Side-chain changes in a minibinder for a putative bacterial metal-dependent hydrolase

The starting design is a 72-residue minibinder that lays its first two helices against a mostly helical patch of a putative metal-dependent hydrolase from bacteria.

Target sequence: MEELKYPIGKFQYNGAATAAERRERIELIREMPFELGNAIAGLTDAQLDTPYREGGWTVRQVVHHLTDASLIFYSRTKHALTEECPRFMGYNDDEWLKLADTKSPVDSALMLLEGLHVRWVAILEAMSPADFERKYIHFARGEEAIDYLLAYSAWHGRHHTAHILALRKRMGW

Starting design: GYAKRLVEYSRNFIKEAKKAATPNNILLVKYAAGRLRDYVDRLKANGFRNLTDDDRAAIEVLLQLEEVLAKQ

In silico complex, binder last:
């Protein structure tokens, strides 16, 4: 059902963030590895290899997808701050999840996320309001500001963490 | 709030690490301890004024996290 796919609703962007909204989203980025860690704490390999919904990714795949996504969003943030309206190509997340790193223990993903999100937040906290207005070209959505990227990144981490938490609740785990 | 969430998750990580000291379970304890140290440092910077019950629990749970790590 749509509720399994979007447990916290679809992403909605309602224009440029207020200062308070921006601070909240930065905090969501800071805490995402901790929230994810809580969502997967104590899960066995069999549980990690359970799809979060029929036809969906396994919990293990979701964890590794979040790791890949954070690398991409972090990199896009740096490119948009250092280049004039850079063009970002897409990637095929289903094909990336076929690679060997996504079959490995989740602790490597958590280690990478913890360090990466510390670095990402350091950038975000140093950005001026004008920096959040800097533009890039998304391969599918067109021109966007870093403000949009922050909002999407914060939602995206919550979105996938919620897939895991909802599965745990349904399964009584 | 934030303190309640830190305490709740940290207690879960301690519980799981006591069941099995796997690399992932110990990693989660380590990261929770780091977050709780930062939180408690902010309480200390405020002179430990106006501590809530959740703040007091955070201080207690930090000691428990550090005890688990010390045994590794």

The binder's L6, Y9, F13, A32 and R35 gather around target F34. Binder helix 1 runs along the target from E35 to G42, while helix 2 also reaches target D107, M111 and E114. All structures and outcomes are computed rather than measured, with each effect drawn from a comparison of predicted interfaces. Every variant is made from the current lead, the best design so far, and judged against it.

1. Binder R35, in helix 2, forms salt bridges with target E31 and E114, hydrogen-bonds to the backbone of target R30 and rests against target F34. In which direction does R35M push predicted binding? Result: Sharply downward, and the starting design remains the current lead. The variant cannot be placed reliably on the target. Methionine has neither arginine's charge nor its hydrogen-bond donors, so a polar anchor is probably lost.

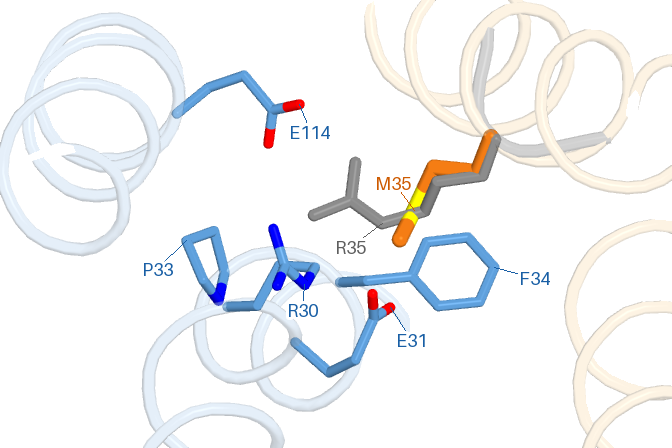
R35M laid onto the earlier design's pose, with the old side chain gray, the new one orange and target R30, E31, P33, F34 and E114 blue. Only one of the repeated predictions is pictured each time, with dashes for its possible hydrogen bonds; the description keeps to bonds found in a majority of the models.

2. Binder L28, in helix 2, lies against target G37 and A41. Is L28E a gain, a loss or neutral for predicted binding? Result: A large loss. No dependable bound arrangement emerges, plausibly because a carboxylate would have to shed water against small nonpolar residues that offer nothing in return.

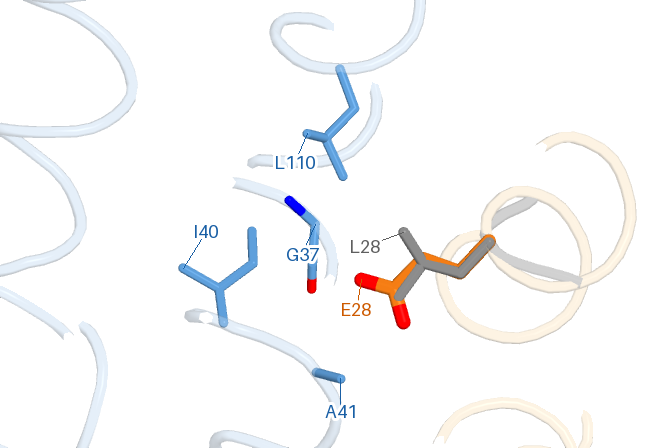
L28E laid onto the earlier design's pose, beside target G37, I40, A41 and L110.

3. Binder N12, in helix 1, only grazes target N38 and A41. Is any binding benefit expected from N12Y? Result: None; it is a severe predicted liability. The binder's placement becomes uncertain. The light original contacts do little to explain this, though the ring may be too bulky here.

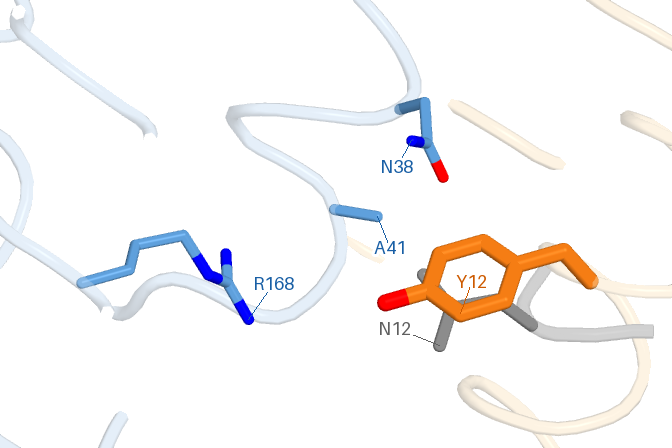
N12Y with target N38, A41 and R168.

4. Binder Y31, in helix 2, sits against target M111 and E114. Does Y31L leave the target bound more firmly than the current lead does? Result: Yes, far more firmly in the prediction, and Y31L is carried forward. Leucine keeps the contact with target E114 and trades M111 for F34 and L110. Elsewhere, binder Y2 now meets target R30, and binder R5 meets target E31. The compact nonpolar side chain likely lets the helices seat better.

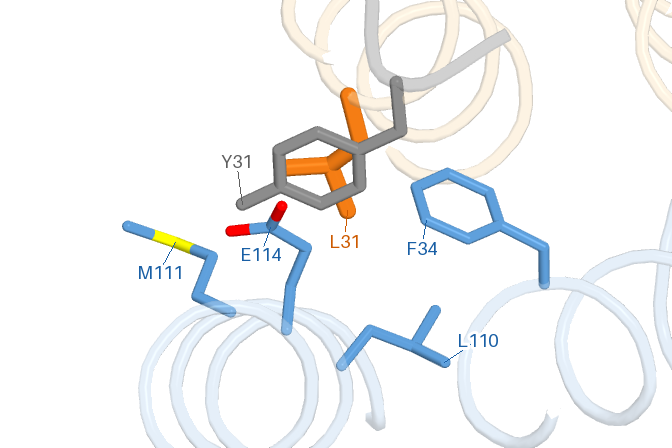
Y31L with target F34, L110, M111 and E114.

5. Binder F13, in helix 1, covers target F34, G37, N38 and A41. Which way does F13A move modelled binding? Result: Steeply downward. The variant has no trustworthy docked position. The ring probably fills the shallow surface over target G37, which a methyl group cannot span.

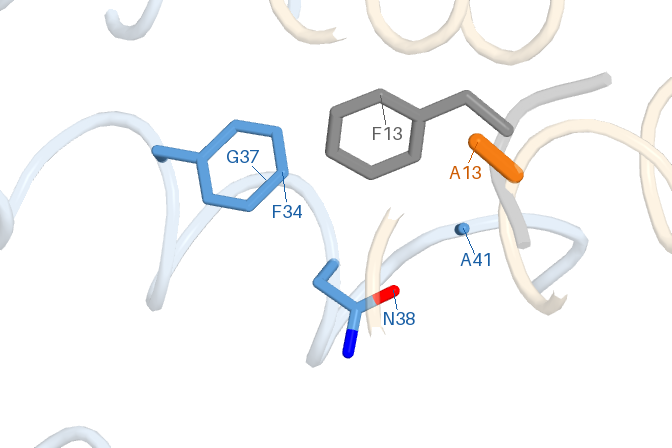
F13A with target F34, G37, N38 and A41.

6. In the current lead, binder N12 hydrogen-bonds to target N38. Should N12H be labelled a gain, a loss or neutral for computed binding? Result: A large loss. How this variant would sit is unresolved. Histidine may miss the geometry of the amide pairing, and since tyrosine also fares badly, the site seems ill suited to rings.

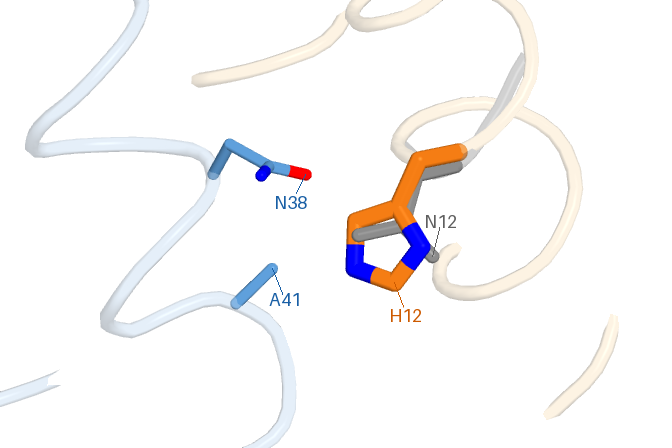
N12H with target N38 and A41.

7. Binder N24, near the start of helix 2, brushes target L48, V106 and D107. Does N24T bring any binding benefit? Result: Yes, a predicted benefit, and N24T joins Y31L in the current lead. Threonine hydrogen-bonds to target D107, and binder A32 regains contact with target F34. The hydroxyl appears better placed than the amide to meet the carboxylate.

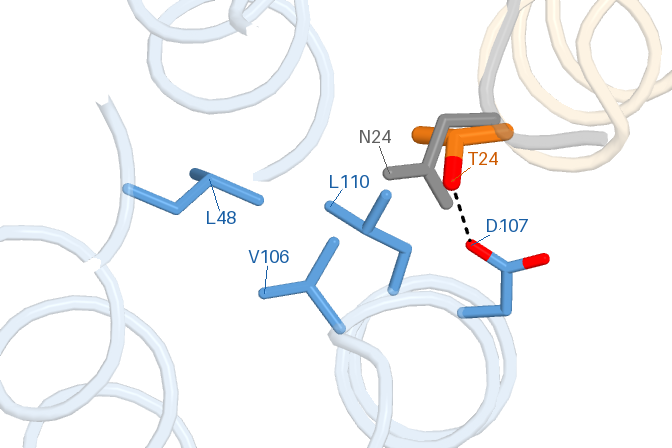
N24T with target L48, V106, D107 and L110.

8. Binder R35 now touches target F34, pairs with target E114 and hydrogen-bonds to the backbone of target R30. In this setting, is R35M expected to hold the target more firmly than the current lead? Result: No, much less firmly. Methionine retains only the F34 contact. Binder R5 and Y9 gain polar links to target E35, but binder Y2, R5 and N12 lose their respective contacts with target R30, E31 and N38. Nonpolar packing alone apparently cannot replace arginine's polar bonds.

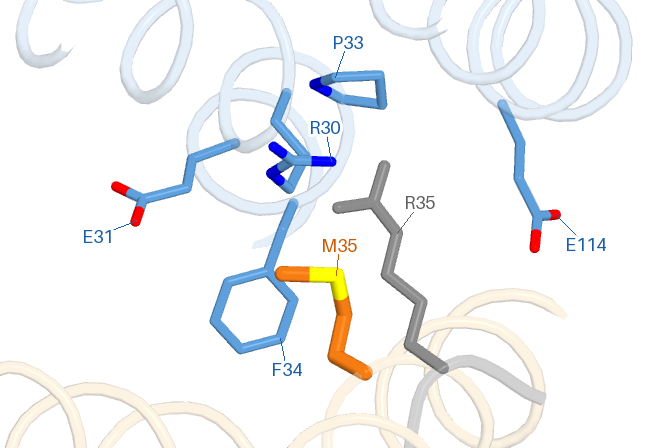
R35M with target R30, E31, P33, F34 and E114.

9. Binder Y2, in the loop before helix 1, leans on target R30 and E31. In which direction does Y2G push predicted binding? Result: Upward, so the current lead becomes Y2G/N24T/Y31L. Glycine makes no lasting contact with the target, while binder L28 picks up target L110. Removing the ring may let the binder settle better, although the contacts do not establish why.

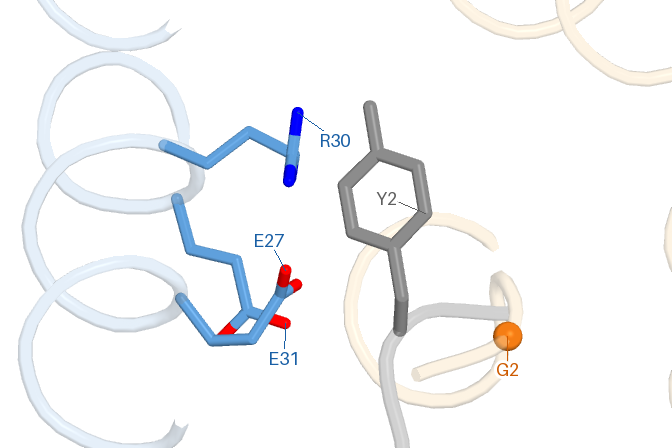
Y2G with target E27, R30 and E31.

10. Binder L28 now nestles against target G37, A41 and L110. Does L28F count as a gain, a loss or neutral for modelled binding? Result: A loss. Phenylalanine touches target G37, I40 and L110, but binder L27 and L31 both lose L110, and binder N25 loses its hydrogen bond to the backbone of target G42. The ring probably wedges its neighbours away.

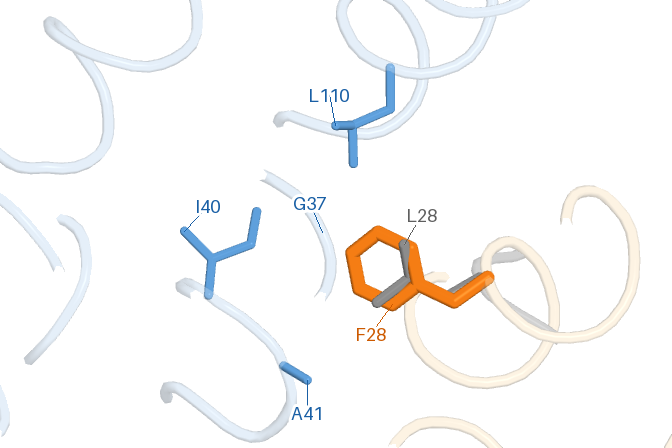
L28F with target G37, I40, A41 and L110.

11. Binder T24 hydrogen-bonds to target D107. Is there any predicted binding benefit from T24M? Result: No benefit and no real harm, so threonine stays. Methionine lies against target I40 and V106, while binder L28 loses target L110. The new nonpolar contacts may roughly offset what is given up.

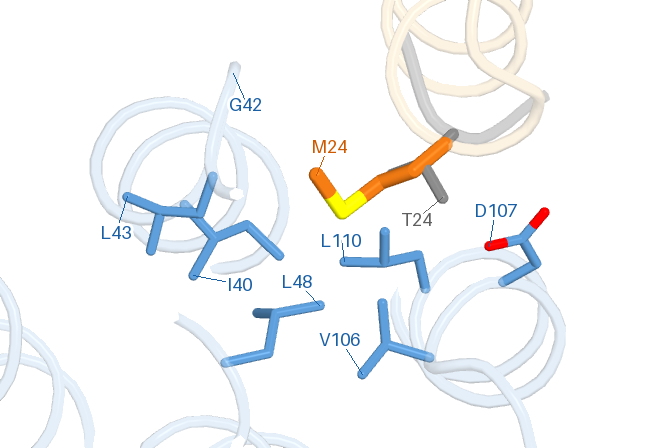
T24M with nearby target residues, including I40, V106, D107 and L110.

12. Binder L31 fits among target F34, L110 and E114. Is L31F predicted to grip the target more firmly than the current lead? Result: No, less firmly. Phenylalanine reaches target L110, M111 and E114 but misses F34. Binder L28 also loses target L110, and binder R35 no longer presses against target E114. Like the original tyrosine, this ring touches M111 instead of F34, suggesting that aromatics are the wrong shape here.

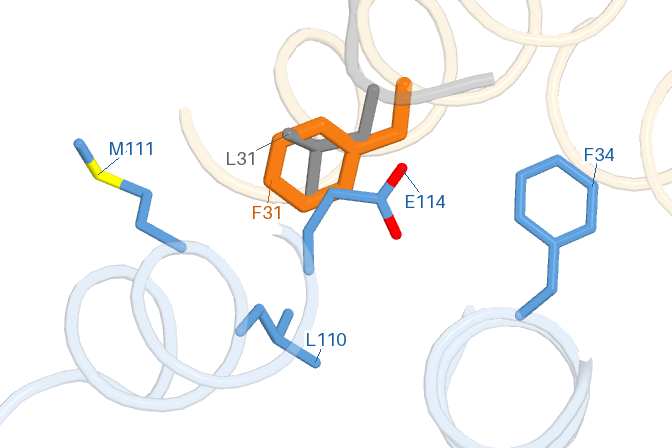
L31F with target F34, L110, M111 and E114.

13. Binder A32, in helix 2, abuts target F34. Which way does A32K send computed binding? Result: Far downward. No convincing complex emerges. A long, charged side chain probably finds too little room in the nonpolar cluster around target F34.

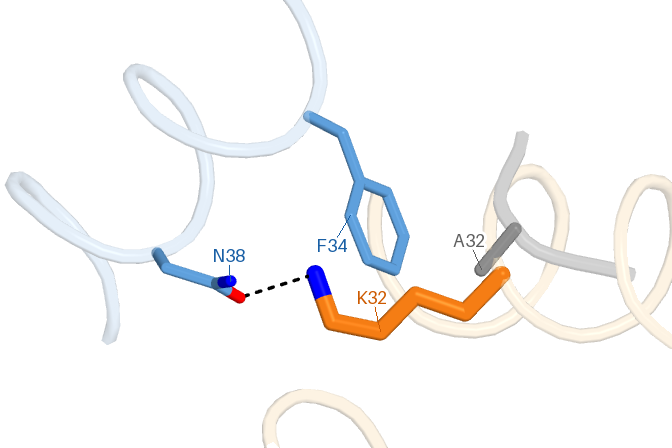
A32K with target F34 and N38.

14. Binder Y9, in helix 1, spreads over target F34, E35 and N38. Is Y9D a gain, a loss or neutral for predicted binding? Result: A large loss. Aspartate still touches target F34 but sits near the negative charges of target E31 and E35, and binder R5 loses its salt bridge to E31. Repulsion and reduced coverage likely both contribute.

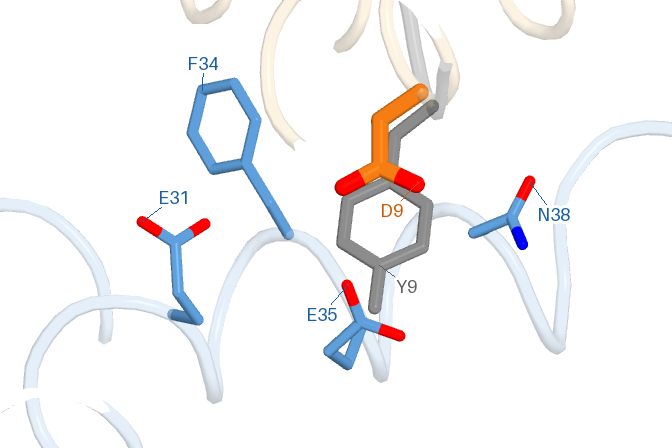
Y9D with target E31, F34, E35 and N38.

15. Binder K71, in helix 3, has no persistent contact with the target. Does K71A offer any binding benefit? Result: Neither benefit nor harm is predicted, and lysine stays. Alanine is likewise out of contact, as expected for a position away from the interface.

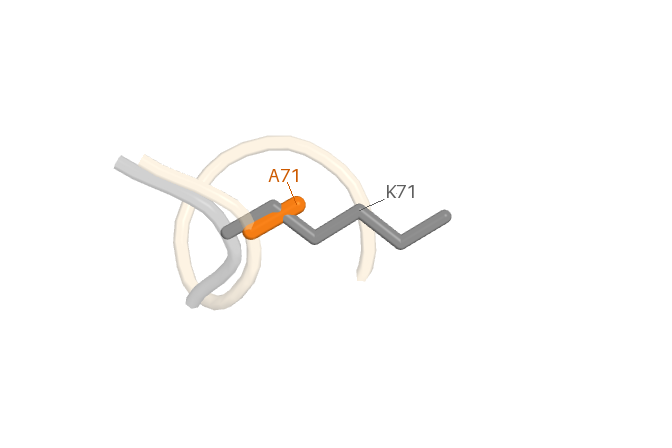
K71A, with no target residue close enough to be drawn.

16. Binder P23, early in helix 2, makes glancing contact with target D107. Does P23N leave the target more firmly bound than the current lead does? Result: No, about as firmly in the prediction, and proline stays. Asparagine also just skims D107, so the position seems to contribute little.

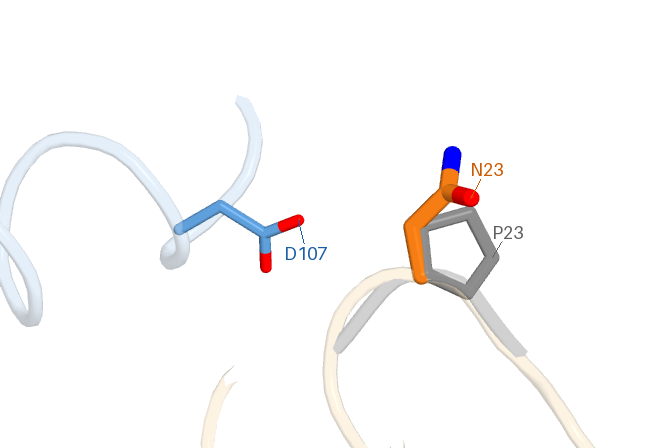
P23N with target D107.

17. Binder L31 contacts target F34, L110 and E114. In which direction does L31N push modelled binding? Result: Downward. Asparagine keeps only E114, and binder L28, A32 and R35 lose their packing against target L110, F34 and E114, respectively. New polar links, from binder R5 and Y9 to target E35 and from binder R35 to target E31, do not make up the difference. Asparagine is close to leucine in size, so nonpolar character probably matters as well as shape.

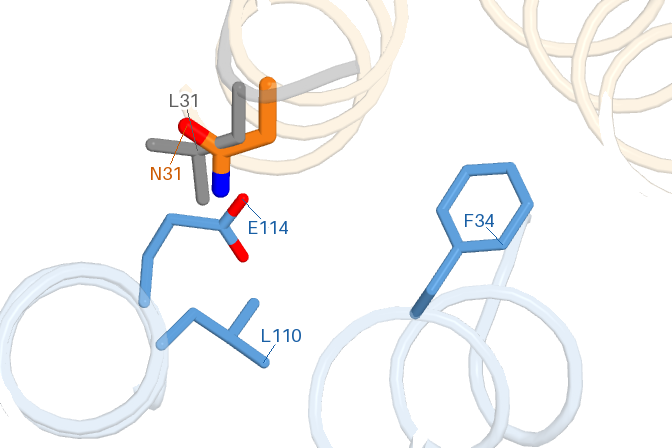
L31N with target F34, L110 and E114.

The best design overall is Y2G/N24T/Y31L. It ranks far above the start in predicted binding, and its interface is modelled with confidence.

Final design: GGAKRLVEYSRNFIKEAKKAATPTNILLVKLAAGRLRDYVDRLKANGFRNLTDDDRAAIEVLLQLEEVLAKQ

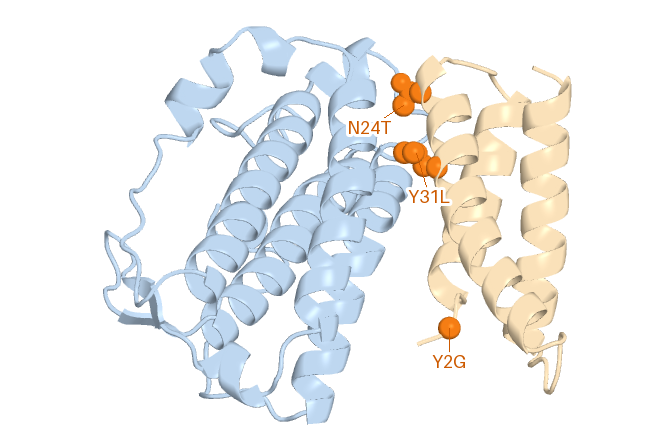
The whole final complex, with the target pale blue, the binder pale orange and the Y2G/N24T/Y31L changes as orange spheres.

The predictions favor a close-fitting nonpolar core over target F34, G37, A41 and L110. Binder helix 1 supplies the broad rings of Y9 and F13, while helix 2 does best with leucines at 28 and 31 and a small alanine at 32. Around that core, they favor arginine at binder position 35 to engage target E114 and the R30 backbone, and asparagine at 12 to pair with target N38. Binder position 24 accepts either threonine, which bonds to target D107, or methionine, which finds nonpolar contacts nearby. Glycine outperforms tyrosine at 2, and the single mutations tried at 23 and 71 make little difference.

On the binder, the predictions argue against rings at 12, 28 or 31, against charged or strongly polar side chains in the core at 28, 31 or 32, and against trimming F13 or removing the polar head of R35. They also disfavor a negative charge at 9, where it faces target E31 and E35.